Interviewer: The target is a DUF4878 domain-containing protein from Cardiobacterium: MKKLLLTFTAILASIAHAADSPKETAQTFFHELFAGDADKAAELIYLSPEVIQESAQQGIDEAMLKSQIIELITMRREQAVKEGSIPTAEVGDITYTSSDKTAAKVAITLKKPKSGKSGGESDTLDLIKTDKGWKINLQ

The starting nanobody, numbered sequentially, is: EVQLVESGGGLVQTGDSLRLSCAASGSIYWFKVVAWFRQAPGKQRELVARVFPDVPLYYADFAKVRFTISRDTAKQTVYLQMSSLRPEDTAVYYCAVDKRRRRYWGQGTQVTVSS

The two are predicted to dock like this:
């Protein structure tokens, strides 16, 4: 019981610190994205002022954009369930890309269960620090 | 890594329509800005349109009236619907995931518009 409780406490503490670092933000993002709350995953996606303004010129405000992102997450999960292959993310080392440490990139490896390949899909994820914490910068 | 596969190109006549498709792989492709580019013979590659996630963010002047970019959320596919095609639209058309410092390209699909 104590070991199990400490394990849960450590996991919750790690999740509670997601806004404090780019690595923890990326870990939380992929957890929420693949297995958690689509609303919380969408909240971690950066919407730049330029994208918000361009979308508004098309009659789509930020709330509608966020709703589209949530729908995309939900549909992606449904497809992964249909395929029997929800990915897991390994979040690697970070590199700050600005001198004031408000921009970063992080290495990621995405692995699917029962893949015939030994390696995962590798990519680099950009992050940006905002007034509301770190966000995933896909733009 | 995202893999992009374009399709739907071909030889057509002036005034015809074509729909190009960009299918992408990758677990986070859904959340990226996607663009169509084209490269005519002897010319530099030029931006045609951008979409995110389902909102057309940009069209080049030559595309504003005749081309429509869209995304099918169920199929993870981005389209470029081209209508009233002209010989000057002859080009290799590329889709791209438009990351700031790293852009991923498809192999391209040829569109040839004859007089």

Designer: Every structure and binding outcome here is predicted by modelling, not measured.

Interviewer: What does p.Leu57Phe do in the binder's CDR2?

Designer: Predicted binding is weaker. Leu57 rests against the target's Glu54, and the mutant has no reliable pose. A rigid ring may fit poorly against that helix.

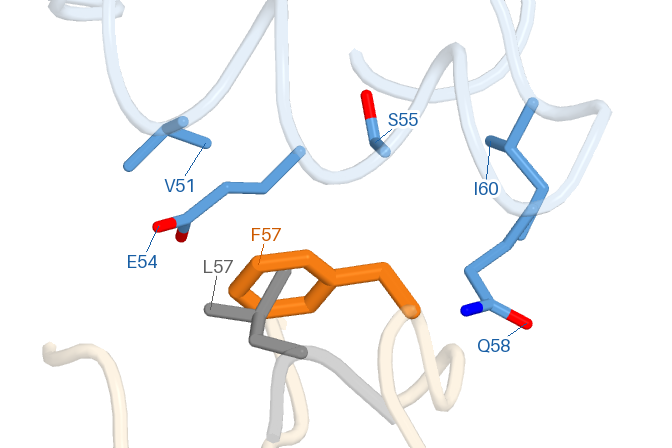
The p.Leu57Phe site near target Val51, Glu54 and Ser55, with the old side chain gray, the new one orange and target residues blue. Dashes in these pictures mark polar contacts in a single prediction; only those that persist from model to model count as bonds in the text.

Interviewer: And p.Phe52Leu, in the same loop?

Designer: Computed binding goes down. Phe52 lies against the target's hydrophobic Leu47 and Val51. Leucine is also greasy but smaller, and in this setting no convincing complex emerges.

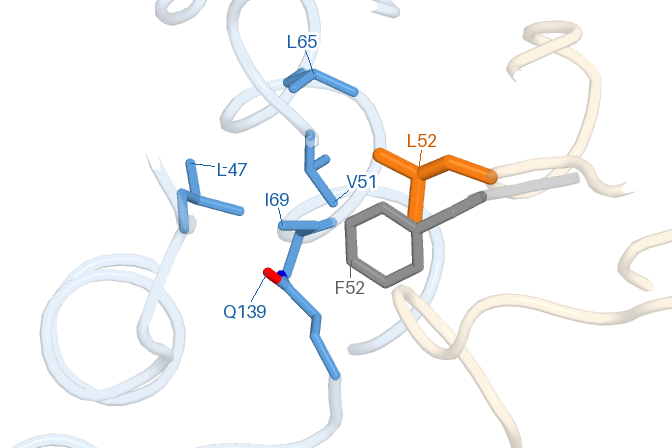
The p.Phe52Leu mutant overlaid on the parent's pose, near target Leu47 and Val51.

Interviewer: What about p.Phe31Leu/p.Phe52Arg?

Designer: The pair is predicted to diminish binding. Phe31, in CDR1, sits among the target's Leu33, Ile45, Ile69, Ile73 and Leu138. Arg52 would bring charge to a greasy surface, but the pose is uncertain and neither mutation can be singled out.

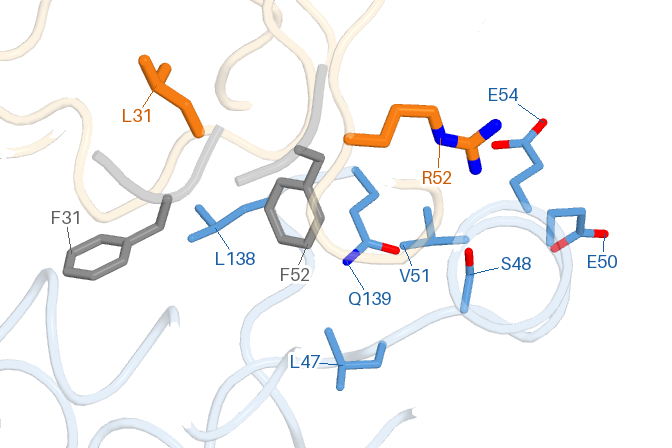
The p.Phe31Leu/p.Phe52Arg mutant overlaid on the parent's pose, near target Leu47, Val51 and Leu138.

Interviewer: How does p.Ser27Gly/p.Pro53Glu fare?

Designer: Predicted binding is weaker, with no dependable pose. Ser27 only grazes the target's Leu110 and Glu121, while Pro53 leans on its Leu65 and Gln68. A looser CDR1 or a charge beside Leu65 could be responsible.

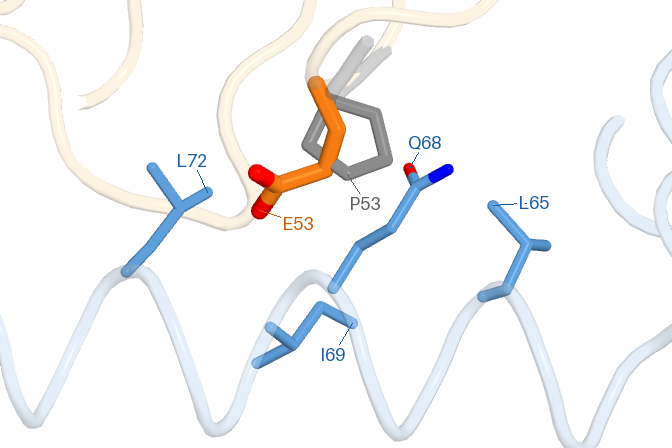
The p.Pro53Glu site overlaid on the parent's pose, near target Leu65 and Gln68.

Interviewer: And p.Phe31Arg/p.Asp54His?

Designer: Computed binding drops, and the placement is unclear. The binder's Asp54 hardly reaches target Gln68, so the likelier cost is putting charged Arg31 into a hydrophobic pocket.

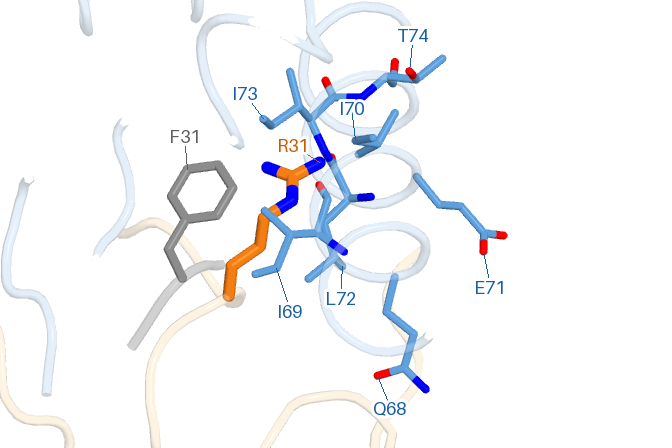
The p.Phe31Arg site overlaid on the parent's pose, near target Ile69, Leu72 and Ile73.

Interviewer: What happens with p.Ile28Val/p.Leu57Arg?

Designer: It is predicted to diminish binding, again without a trustworthy pose. Ile28 only brushes the target's Phe30, Asp123 and Leu125, and valine is shorter still. Arginine might seem suited to target Glu54, where Leu57 rests, but there is no evidence that they pair.

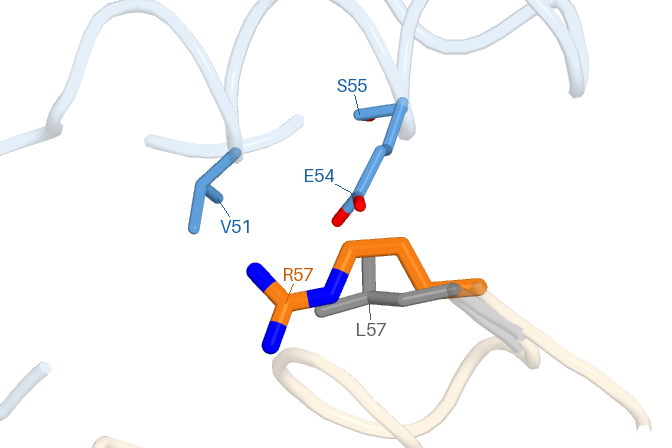
The p.Leu57Arg site overlaid on the parent's pose, near target Val51, Glu54 and Ser55.

Interviewer: And p.Ile28Leu?

Designer: Predicted binding is much stronger. Where isoleucine skims the target's Phe30, leucine settles against it. The two are the same size, but leucine branches farther from the backbone, which probably suits this hydrophobic surface. This mutant becomes the parent.

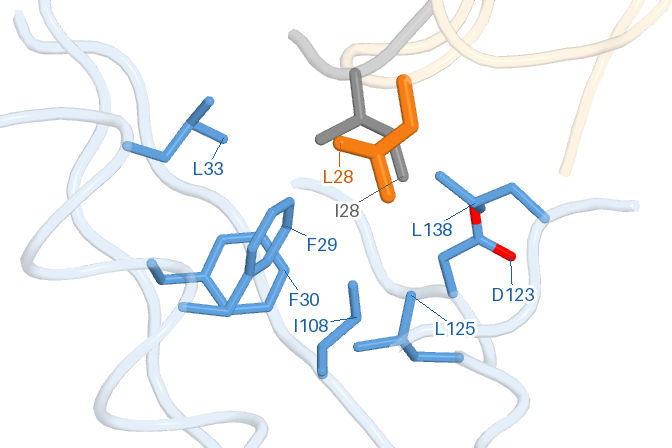
The p.Ile28Leu site near target Phe30, Asp123 and Leu125.

Interviewer: What does p.Phe31Gly/p.Phe52Tyr do?

Designer: Computed binding goes down sharply, and no pose is convincing. Glycine removes the side chain that fills the pocket around the target's Ile45 and Leu138. Tyrosine adds a hydroxyl where Phe52 meets target Leu47, Val51, Leu65 and Ile69. Either could hurt.

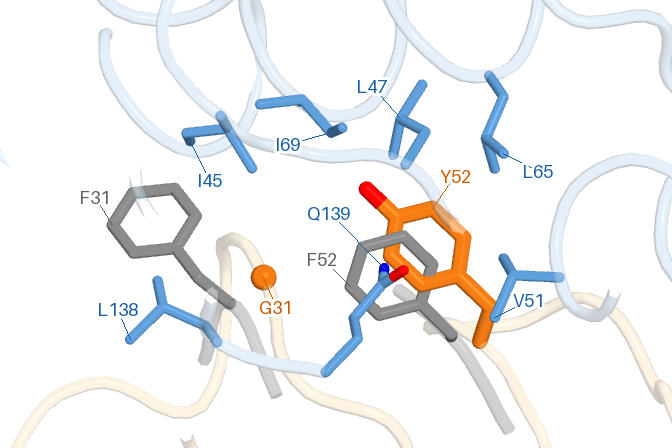
The p.Phe31Gly/p.Phe52Tyr mutant overlaid on the parent's pose, near target Ile45, Leu47, Val51 and Leu138.

Interviewer: How about p.Lys32Arg/p.Arg100Ser?

Designer: Together they are predicted to boost binding, and both carry forward. Arg32 lies against the target's Leu138, as lysine does. In CDR3, Arg100 makes only glancing contacts, whereas Ser100 hydrogen-bonds to target Asp126 through both side chain and backbone. A short residue may let the loop approach that strand, though neither mutation is tested alone.

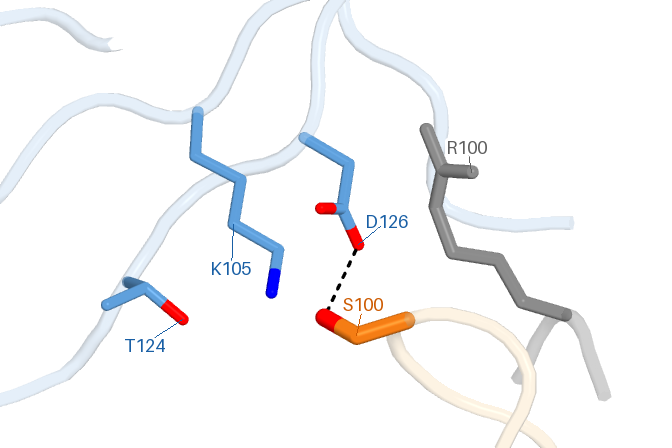
The p.Arg100Ser site, with the parent overlaid on the new pose, near target Lys105, Thr124 and Asp126.

Interviewer: And p.Val33Tyr/p.Phe52Gly?

Designer: Predicted binding is far weaker. Tyr33 reaches the target's Gln139, which valine scarcely touches, but Gly52 gives up the packing on target Leu47, Val51 and Ile69. The binder's Leu28 and Arg32 also lose hold of Leu138, suggesting that the disturbance spreads through CDR1.

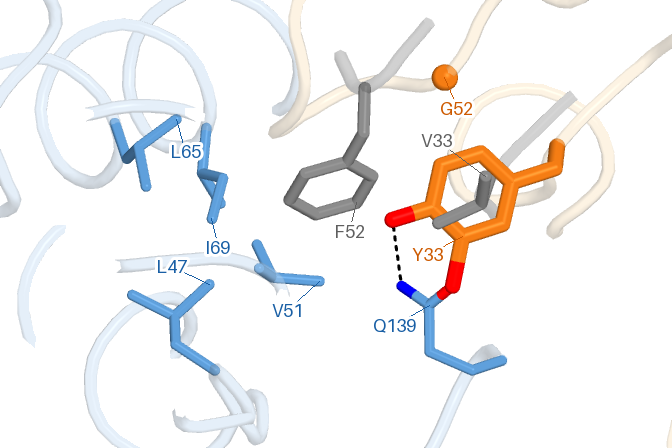
The p.Val33Tyr/p.Phe52Gly sites near target Leu47, Val51, Ile69 and Gln139.

Interviewer: What comes of p.Ser27Asn/p.Leu57Pro?

Designer: Computed binding falls steeply, and the pose shifts. Asn27 keeps a backbone hydrogen bond to the target's Glu121 and meets Leu110, but loses serine's side-chain bond. Leu57 covers target Val51, Glu54 and Ser55, while proline just grazes Gln58. Losing that cover may be costly.

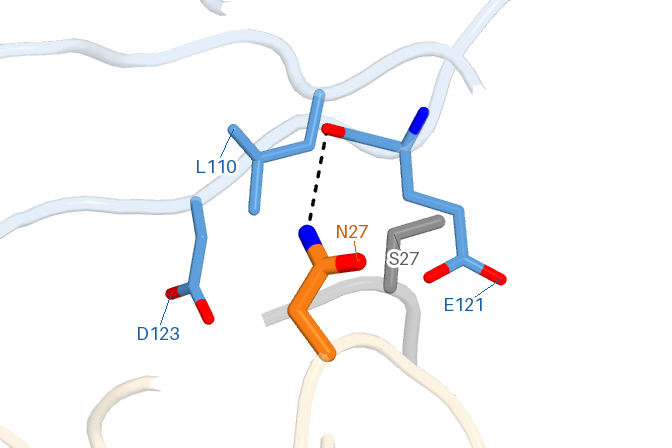
The p.Ser27Asn site, with the parent overlaid on the new pose, near target Leu110, Glu121 and Asp123.

Interviewer: And p.Asp98Asn/p.Ser100Val in CDR3?

Designer: Predicted binding is about the same, so the parent stays. Residue 98 remains marginal either way. Val100 trades the hydrogen bonds to target Asp126 for packing on Asp126 and Asn137, and the binder's Lys99 gains a bond to the backbone of target Thr124. These changes may offset each other.

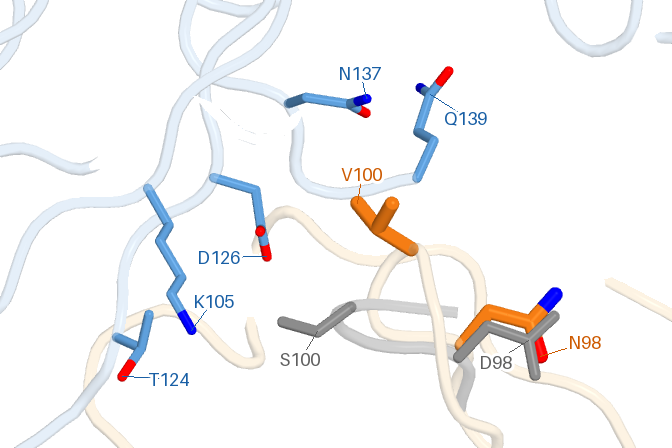
The p.Asp98Asn/p.Ser100Val sites near target Thr124, Asp126 and Asn137.

Interviewer: What about p.Phe31Leu/p.Asp54Phe?

Designer: Computed binding goes up, giving a new parent. Leu31 keeps the target's Ile45, Leu72 and Leu138 but releases Leu33, Ile69 and Ile73, and the binder's Trp30 picks up Leu33 and Ile73. Phe54 replaces a nearly idle aspartate, packing against target Gln68 and Leu72 and adding a backbone hydrogen bond to Gln68. Ser27 also bonds to target Asp123. The gain may come from the two loops sharing this hydrophobic surface better.

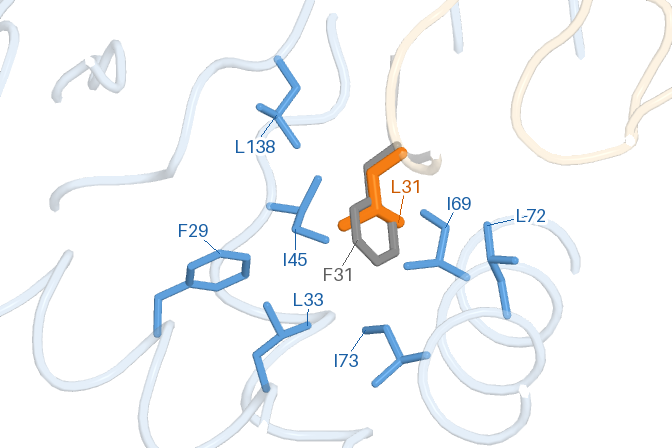
The p.Phe31Leu site near target Leu33, Ile45, Leu72 and Leu138.

Interviewer: And p.Phe52Leu/p.Pro53Ala?

Designer: Predicted binding is stronger, and this becomes the parent. Leu52 keeps only target Leu65 of phenylalanine's partners. Ala53 retains Gln68 and Ile69, exchanging Leu65 for Leu72. The binder's Phe54 leaves Gln68 for Glu71 and Met75, and its Val55 gains Leu65. Removing proline may let CDR2 resettle along the helix. Leu52 alone lowers predicted binding in the starting design, so its effect seems to depend on its neighbours.

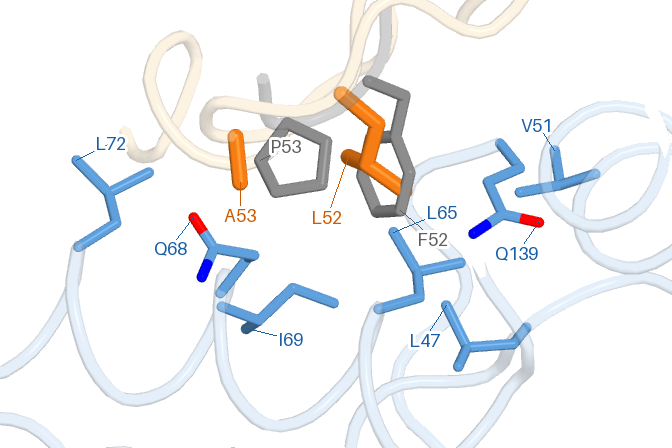
The p.Phe52Leu/p.Pro53Ala sites near target Leu65, Gln68, Ile69 and Leu72.

Interviewer: How does p.Trp30Ser/p.Val55Met fare?

Designer: It is predicted to diminish binding. Trp30 spans the target's Leu33, Leu72, Ile73 and Arg76. Serine keeps Leu72 and hydrogen-bonds to Arg76 but abandons the other two, and Ser27 loses its bond to target Asp123. Met55 meets the same target residues as valine, Ile60, Leu65 and Gln68, so the missing ring is the likelier cause.

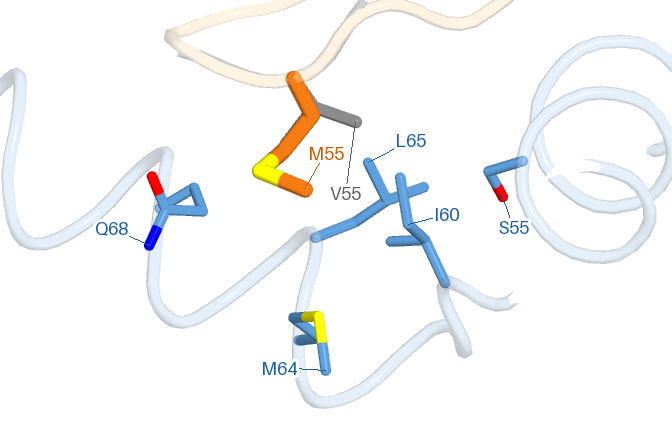
The p.Val55Met site near target Ile60, Leu65 and Gln68.

Interviewer: Which design comes out best?

Designer: The one carrying p.Ile28Leu/p.Phe31Leu/p.Lys32Arg/p.Phe52Leu/p.Pro53Ala/p.Asp54Phe/p.Arg100Ser. Its predicted binding is much stronger than at the start, with a confidently modelled interface. Its sequence is: EVQLVESGGGLVQTGDSLRLSCAASGSLYWLRVVAWFRQAPGKQRELVARVLAFVPLYYADFAKVRFTISRDTAKQTVYLQMSSLRPEDTAVYYCAVDKSRRRYWGQGTQVTVSS

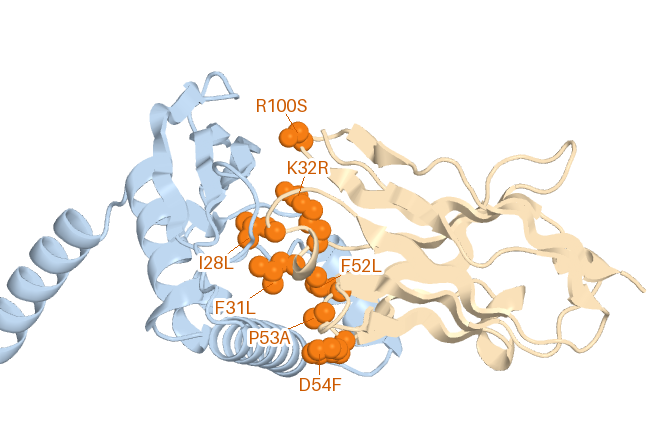
The final complex, with the target pale blue, the binder pale orange and side chains that differ from the start as orange spheres.

Interviewer: What does this target want from a binder?

Designer: The predictions favor a hydrophobic centre with well-matched shapes. In CDR1, that means Leu28 against target Phe30, a large ring at 30 across Leu33, Leu72 and Ile73, and a greasy residue at 31 against Ile45 and Leu138. In CDR2, they favor Leu52, Ala53, Phe54 and Val55 together along the target surface from Ile60 to Met75, with Leu57 on Val51, Glu54 and Ser55.

Polar contacts surround that centre: the binder's Arg50 pairs with target Glu54, Ser27 and Lys99 with Asp123, and Arg32 with the backbone of Leu138. A small residue at 100 suits Asp126.

The predictions disfavor phenylalanine at 57. Mutants with arginine or glycine at 31 or 52, glutamate at 53, serine at 30, or arginine or proline at 57 also fare worse, though each of those comes with a second mutation.